A methionine on one strand of ammonia monooxygenase marks the site studied here, a surface it shares with aromatic side chains, charged groups and exposed backbone. The binder is a nanobody, with three binding loops called CDR1, CDR2 and CDR3. Every structure and every change in binding described here is a prediction, not a measurement.

Target sequence: MSGFVRLSPVLERSGDKIFFECPGCQMLHGINVESDAYPRWTWNGSVDRPTFQPSVLVRYPWRLLASGEREQVTCHSFVTDGRIQFLDDCTHALAGQTVDLPELES

Starting nanobody: EVQLVESGGGLVQPGGSLRLSCAASGFTFSRFFMGWFRQAPGQEREFVALISNTGDITDYSDSARGRFTISRDNAKNTVYLQMNSLKPEDTGVYFCAALIPGVYGGDYETLYWGQGTQVTVSS

In silico complex, binder last:
């Protein structure tokens, strides 16, 4: 991989995928907008205020809690008009909130 | 430019220990899960261990669980694999990888690979 191409303060591309920073996970999420591979997202073509459909669901390995219980770690969101709306099934602190997509580190 | 540089491999007797290190540069290390994979000659690269970006989630292959420990130091941009109770079956090239979780239940996507370090366990 030759690295990322910056498209805007909030988006970058690597190969067939568009990446944005998820403030709930503090990680990049990469979505396929161009290839025939599934799943594929529709994109409004805006690099400054992107909309992607459908939702973005990321499931992590389960977390072992101090109690000994297991927790499925989940981030589930919609990206609309440059904002990220987290659904209530997220396991992070931004569940149920909508915030602006953060600027990517330069 | 992204670089992942593994070190710490070598020749060790069965039952011995090695500590692998992977120094990262050219990307925001603290934003990625990191993993270790290994490949024996004639075999596919197989998962060994992963650690979340903050270090609070770890996972291991069945063969590694209980013997290997993954850790990371985000201040040093380095991920480690402590390998104990080594067996000849652990022989192979060990690769460091920068990972992101798959969307819609997909497997972890490896964005960057290291070049590998050889581990040989033999008497």
């Amino acid at each position: 991989m030759s690295g990322f191409v910056r498209l805007s303060p909030v988006l970058e591309r690597s190969g067939d995928k568009i990446f944005f920073e998820c403030p709930g996970c503090q990680m990049l999420h990469g979505i396929n907008v161009e290839s025939d591979a599934y799943p594929r997202w529709t994109w409004n073509g805006s690099v400054d205020r992107p909309t992607f459909q459908p939702s973005v669901l990321v499931r992590y390995p389960w977390r072992l809690l101090a109690s000994g219980e297991r927790e499925q770690v989940t981030c589930h969101s919609f990206v609309t008009d440059g904002r990220i709306q987290f659904l209530d099934d997220c396991t992070h602190a931004l569940a149920g909130q909508t915030v602006d997509l953060p600027e990517l580190e330069s | 430019e992204v670089q992942l540089v593994e070190s710490g491999g070598g020749l060790v007797q069965p039952g011995g220990s090695l500590r692998l290190s992977c120094a990262a540069s050219g990307f925001t290390f603290s934003r990625f899960f990191m993993g270790w994979f290994r490949q024996a000659p004639g075999q596919e690269r197989e998962f060994v261990a992963l650690i979340s970006n903050t270090g609070d989630i770890t996972d291991y292959s069945d063969s590694a669980r209980g013997r290997f420990t993954i850790s990371r130091d985000n201040a040093k941009n380095t991920v480690y694999l402590q390998m104990n109770s080594l067996k000849p079956e652990d022989t192979g090239v060990y690769f460091c990888a920068a990972l992101i979780p798959g969307v819609y239940g997909g497997d972890y996507e490896t964005l960057y690979w290291g070049q590998g370090t050889q581990v040989t366990v033999s008497s």

Residues are numbered sequentially along each chain, without an antibody numbering scheme. Swaps are always in the binder, and each mutant is compared with its parent, the best design so far.

## Mutant 1

Up, down or flat: where do I57S, P101I, V103T and L111A take predicted binding?

Down, so the parent stays. In the parent, I57 rests on target P61 and V73, P101 on target M27, V58 and Y60, V103 on target W41 and V56, and L111 on target F4. The mutant cannot be placed reliably on the target, so it is unclear which of these nonpolar contacts suffers.

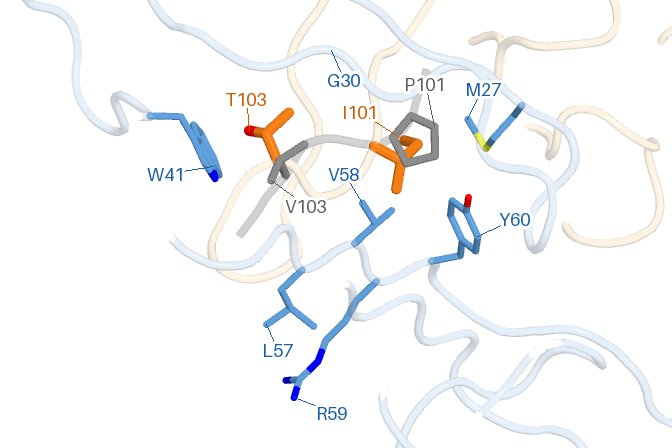
V103T and P101I near target M27, W41, V58 and Y60, with old side chains gray, new ones orange and target residues blue. Dashes in these pictures mark polar contacts in a single prediction; the text counts only contacts that most of the models share.

## Mutant 2

Is modelled binding increased, decreased or unchanged by F33V, D56L, G102F and Y108T?

Decreased, and the swaps are dropped. The parent's F33 lies against target M27 and Y60, and its D56 forms a salt bridge with target R63. Valine offers less surface and leucine has no charge, which may matter, though no dependable structure emerges to confirm it.

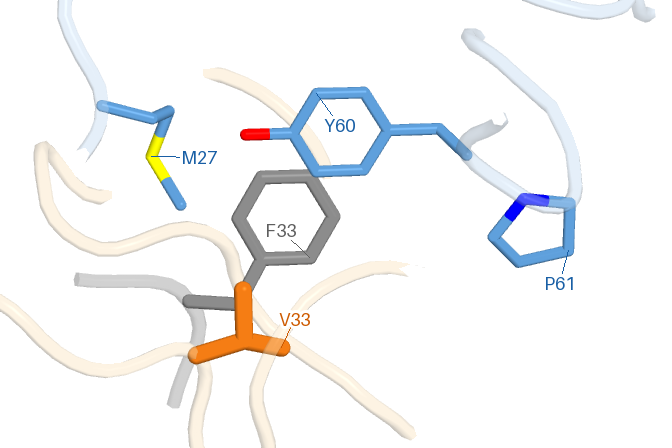
F33V beside target M27, Y60 and P61.

## Mutant 3

Do G102P and Y104R leave predicted binding unchanged?

No, it goes up, and this mutant becomes the parent. Binder R104 gives up the tyrosine's contact with target P39 but still meets target W41 and hydrogen-bonds to target S55 and L57. Binder N53 gains a hydrogen bond to the target C25 backbone. Like the glycine, binder P102 only grazes the target, so any benefit from it may lie in stiffening CDR3. Neither swap is tested alone.

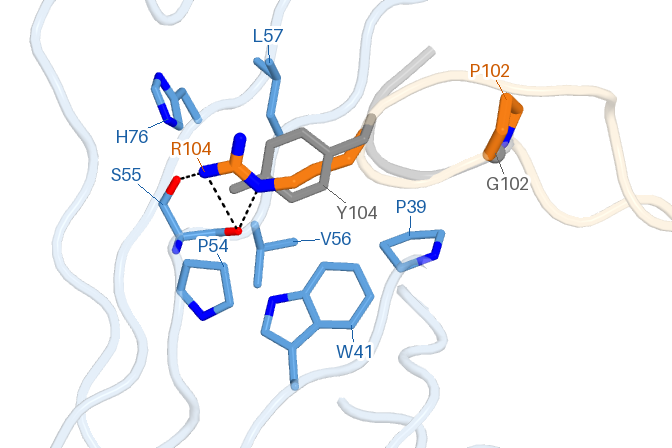
Y104R and G102P among target P39, W41, S55 and L57.

## Mutant 4

Are T58R, D59Y, Y108F and Y112L bad news for predicted binding?

Yes, they are, and the parent stands. Binder F108 settles on target P61 as position 59 loosens from it, and binder L112 reaches target M1. Meanwhile binder R31 loses its salt bridge to target E105, a cost that may outweigh the new packing.

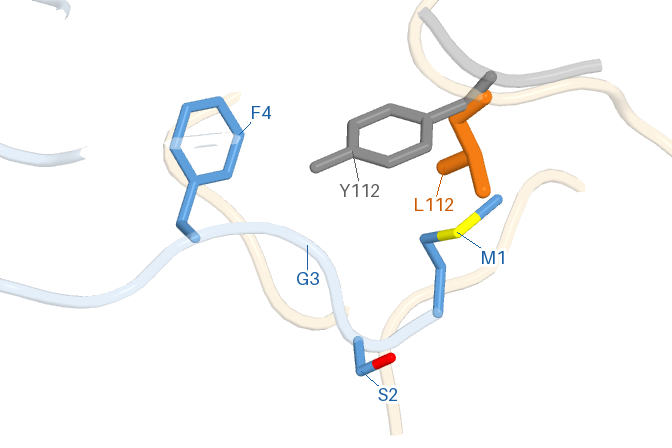
Y112L beside target M1, S2, G3 and F4.

## Mutant 5

Do R31F, F33Y and L111I make a better binder in the prediction?

No, it is about the same, and the parent is kept. Binder F31 trades salt bridges with target E21 and E105 for added packing along target Q26 and L28. Binder Y33 keeps target M27 and Y60, while I111 adds target F19. Nonpolar gains may offset the lost charge pairs.

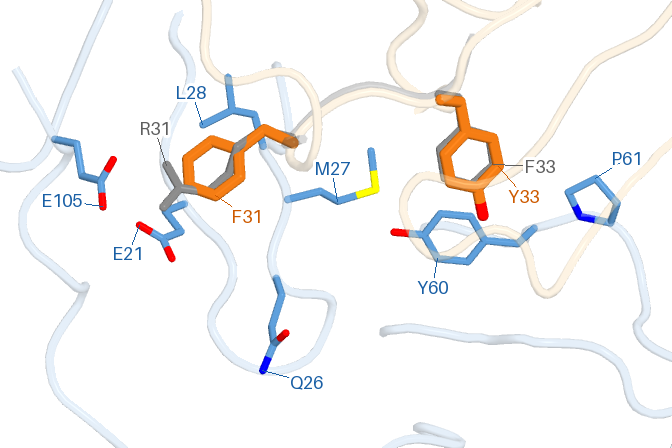
R31F and F33Y with target E21, M27, L28, Y60 and E105.

## Mutant 6

Up, down or flat: how does computed binding respond to P102D and Y112T?

Down, by a long way, and neither is kept. The parent's P102 only brushes target L57 and V58, and its Y112 the target's N-terminus, so contacts do not explain so large a fall. The mutant's placement is uncertain, but aspartate may both loosen the loop and bring charge to a nonpolar surface.

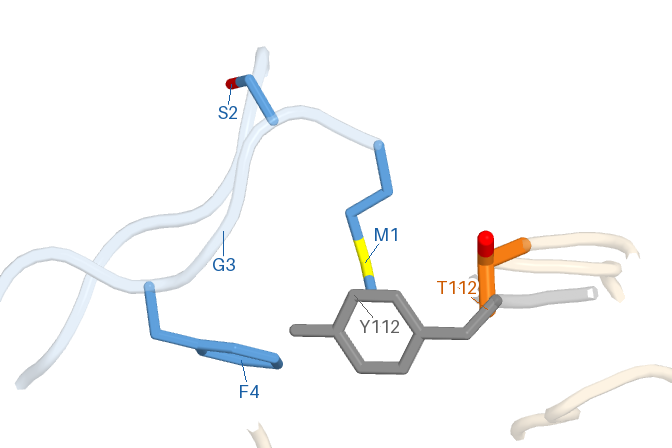
Y112T near target M1, S2, G3 and F4.

## Mutant 7

With I100L, V103G, R104G and G106Y, is predicted binding increased, decreased or unchanged?

Greatly decreased, so the parent remains. Its V103 nestles among target I31, W41, V56 and V58, and its R104 leans on target W41. Two glycines remove those side chains and probably make CDR3 floppier, although there is no trustworthy complex to inspect.

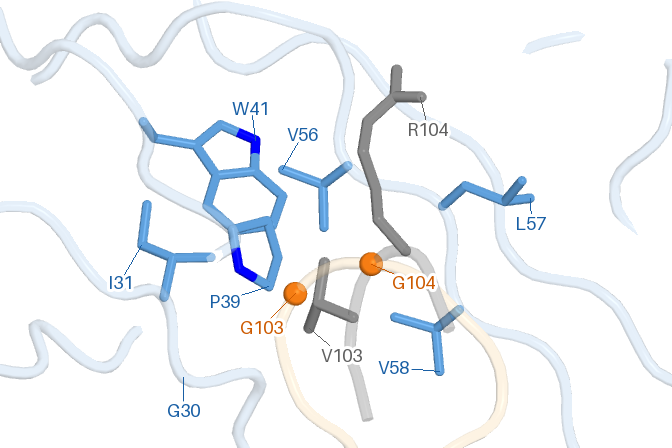
V103G and R104G among target I31, W41, V56 and V58.

## Mutant 8

Do F33P, D56G and I100L leave modelled binding unchanged?

No, it drops sharply, and all are discarded. In the parent, F33 covers target M27 and Y60, D56 pairs with target R63, and I100 meets target F19. The mutant finds no convincing fit. Losing the ring and the charge could contribute, as could backbone strain from proline.

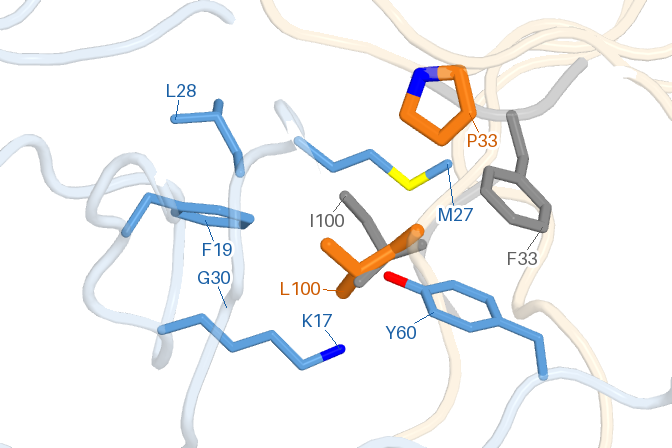
I100L and F33P with target F19, M27 and Y60.

## Mutant 9

Do R31K, N53Y and Y112I spell bad news for expected binding?

Yes, and the parent is retained. Binder K31 preserves the salt bridges to target E21 and E105. However, binder Y53 lacks the asparagine's hydrogen bond to the target Q26 backbone, I112 makes no lasting contact, and binder D56 parts from target R63. The lost polar contacts are a plausible cause.

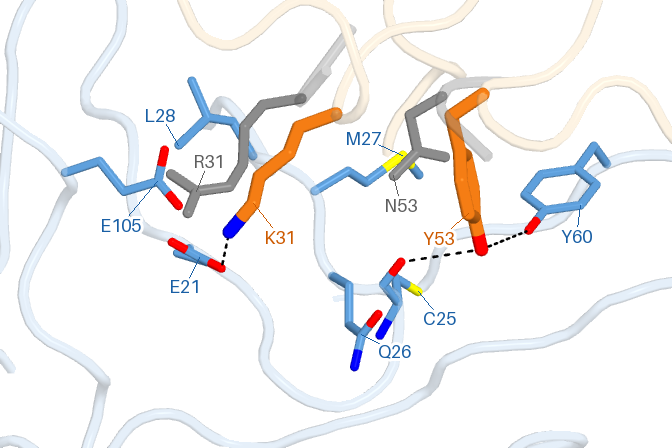
R31K and N53Y near target E21, C25, Q26, M27 and E105.

## Mutant 10

Are S30T, I100T and Y112F predicted to make a better binder?

No, a worse one, so none is kept. The contacts explain little: binder T30 still skims target Q26, T100 still meets target F19, and F112 sits more firmly on target G3 and F4. Possibly the small, polar threonine suits the target F19 ring less well than isoleucine does.

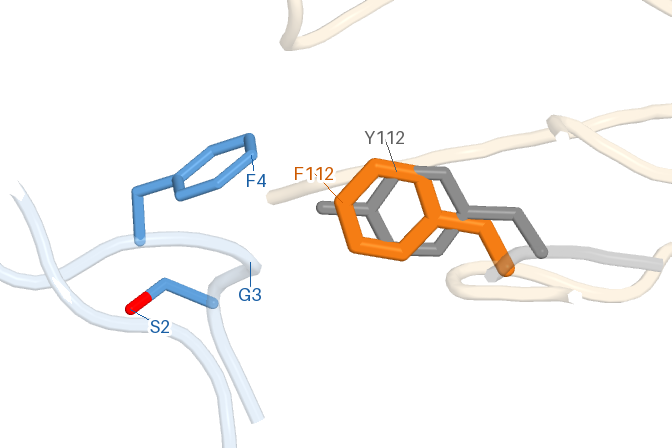
Y112F beside target S2, G3 and F4.

## Mutant 11

Up, down or flat: what do F33D, L50F, V103I and R104M do to predicted binding?

Down, and the parent stays. Binder D33 abandons target M27 and Y60 to pair with target R63, which binder D56 releases. Binder I103 holds only target W41, and M104 lacks the hydrogen bonds to target S55. New contacts, such as binder F50 against target W62, apparently fail to compensate.

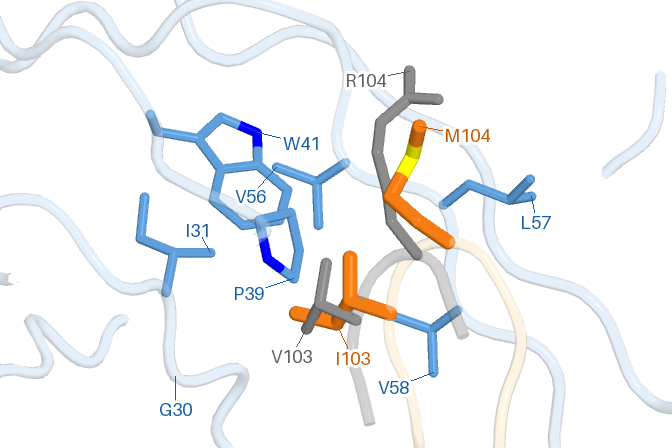
V103I and R104M among target P39, W41, V56 and L57.

## Mutant 12

Is computed binding increased, decreased or unchanged after F33N, E109D and Y112R?

Much decreased, and the swaps are set aside. No reliable structure results, so the parent offers the only clues. Asparagine puts a polar group where a ring covers target M27 and Y60, and the shorter acid at binder position 109 may struggle to reach target K17.

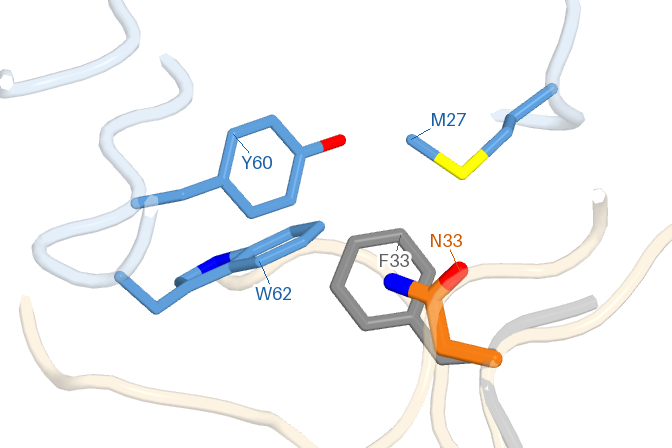
F33N beside target M27, Y60 and W62.

## Mutant 13

Do I57M and V103F leave predicted binding unchanged?

Yes, roughly, and the parent continues. Binder M57 keeps target Y60, R63 and V73 but loses P61. Binder F103 keeps target W41, V56 and V58 and exchanges I31 for H29. This nonpolar patch seems to accept a larger side chain with no evident reward.

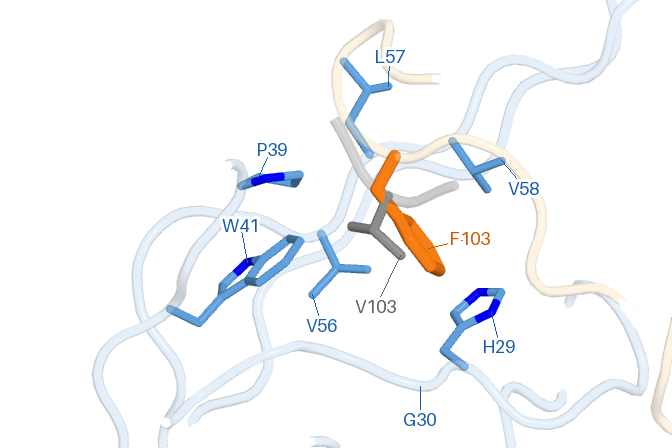
V103F among target H29, W41, V56 and V58.

## Mutant 14

Are R31Y, D59S, V103T and Y112R bad news for modelled binding?

Yes, so they go no further. Binder Y31 hydrogen-bonds to target E21 but cannot form arginine's salt bridges. Binder T103 loses target I31 and V56, S59 slackens against target P61, and R112 finds no stable partner. Several small losses may add up.

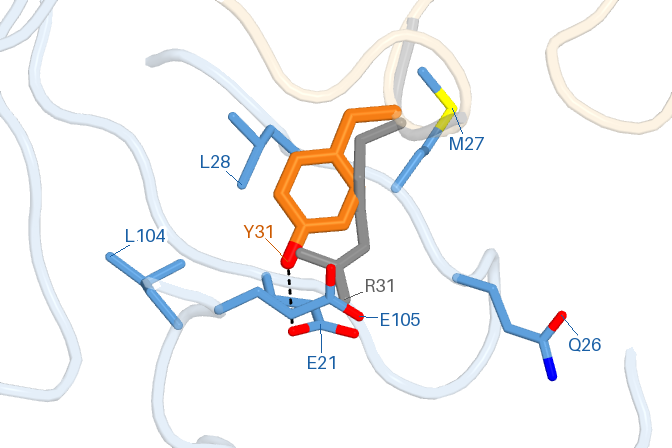
R31Y near target E21, L28 and E105.

## Mutant 15

Do R31K, I57S and T110D give a binder that is expected to do better?

Yes, they do, and all pass into the new parent. Binder K31 maintains the salt bridges to target E21 and E105. Binder S57 sheds much of isoleucine's packing but hydrogen-bonds to the target P61 backbone, while D110 has no consistent partner. Elsewhere, binder T28 gains a hydrogen bond to target E105. These new bonds may help, but R31K and I57S also appear in losing mutants, so the credit belongs to the combination.

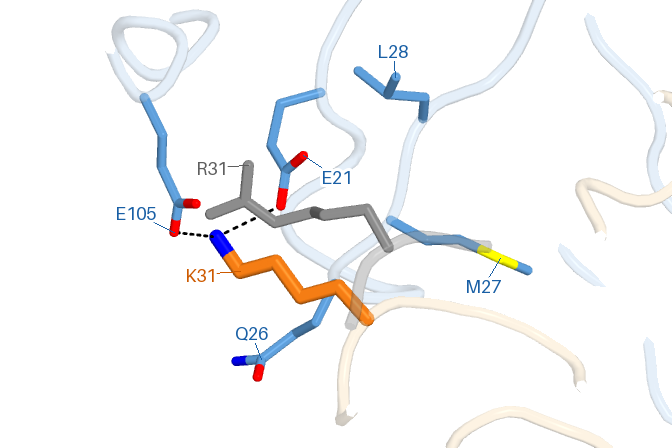
R31K near target E21, M27 and E105.

## Mutant 16

Up, down or flat: how do F33I, P101L, V103S and L111A affect predicted binding?

Up, by a wide margin, making this the parent. Binder I33 keeps target M27 and Y60 and adds W62. Binder L101 lies against target V58 and Y60 and forms a backbone-to-backbone hydrogen bond with target G30, perhaps because leucine has the backbone NH that proline lacks.

The whole nanobody also shifts. Its S103 and A111 lose their hold on the target, while its V2 and F27 settle against target F4. The gain may come from this new seating, and no single swap can claim it.

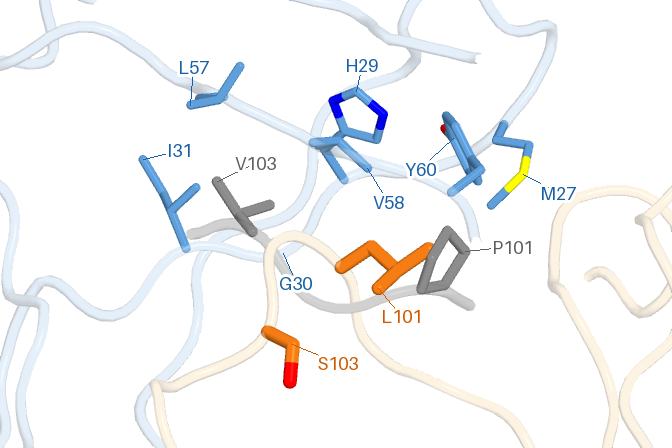
P101L and V103S with target M27, G30, V58 and Y60.

## Mutant 17

Is expected binding increased, decreased or unchanged by K31R, I33F, L101G and R104Y?

Heavily decreased, and the parent holds. Glycine removes the leucine side chain that meets target V58 and Y60, and its flexibility may unsettle the backbone bond to target G30. The other swaps restore starting residues, which may not suit the shifted arrangement. Without a credible complex, both ideas remain inferences.

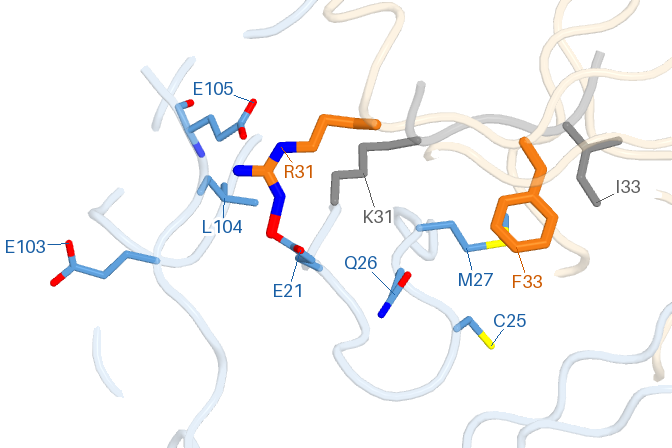
K31R and I33F near target E21, Q26, M27 and E105.

## Mutant 18

Do I33Q, I51L, I100L and D110S leave computed binding unchanged?

No, it falls steeply, and none is adopted. The mutant's position is unresolved, but the parent suggests what is at stake. Its I33 meets target M27, Y60 and W62, its I100 fits against target K17, F19 and G30, and its D110 now forms a salt bridge with target K17. A polar glutamine, a differently branched leucine and an uncharged serine could each do harm.

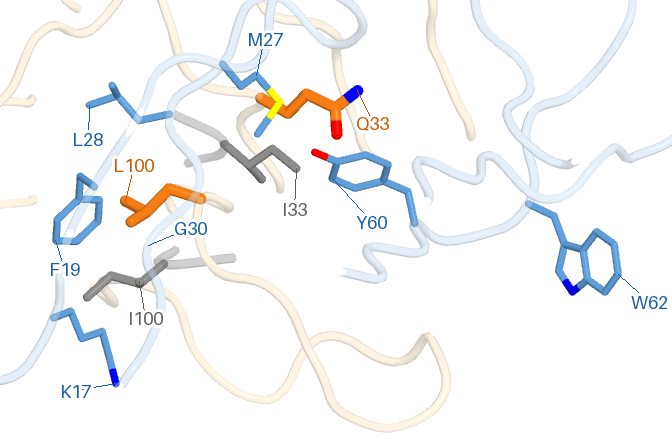
I33Q and I100L with target K17, F19, M27, Y60 and W62.

## What the target favors

The best design is mutant 16, predicted to bind far better than the start. It carries R31K, F33I, I57S, P101L, G102P, V103S, Y104R, T110D and L111A.

Final nanobody: EVQLVESGGGLVQPGGSLRLSCAASGFTFSKFIMGWFRQAPGQEREFVALISNTGDSTDYSDSARGRFTISRDNAKNTVYLQMNSLKPEDTGVYFCAALILPSRGGDYEDAYWGQGTQVTVSS

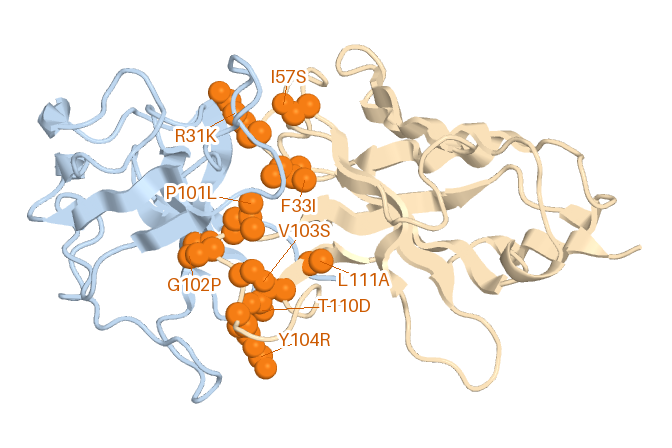
The final complex, with the target pale blue, the binder pale orange and side chains that differ from the start as orange spheres.

Because swaps always come in groups, preferences at single positions are inferred. The predictions favor a hydrophobic side chain at binder position 33, against target M27, Y60 and W62, with isoleucine in the best design. In CDR3 they favor I100 on target F19, L101 pairing its backbone with target G30, and P102, which finally fills the patch of target I31, W41, V56 and V58 once held by binder V103. In that arrangement, binder positions 103 and 111 can be small.

Around this nonpolar core, the favored design matches charges, with lysine at binder position 31 for target E21 and E105, and aspartate at 110 for target K17. Binder N53 hydrogen-bonds to the target Q26 backbone. Binder V2, F27 and Y112 gather around target F4, with the tyrosine also hydrogen-bonding to target S14.

The predictions argue against proline, aspartate or an amide side chain at binder position 33, new glycines in CDR3, and aspartate at 102. Every mutant that replaces binder I100 or Y112 is also predicted to bind less well, even when the swap looks conservative, so both are best left in place.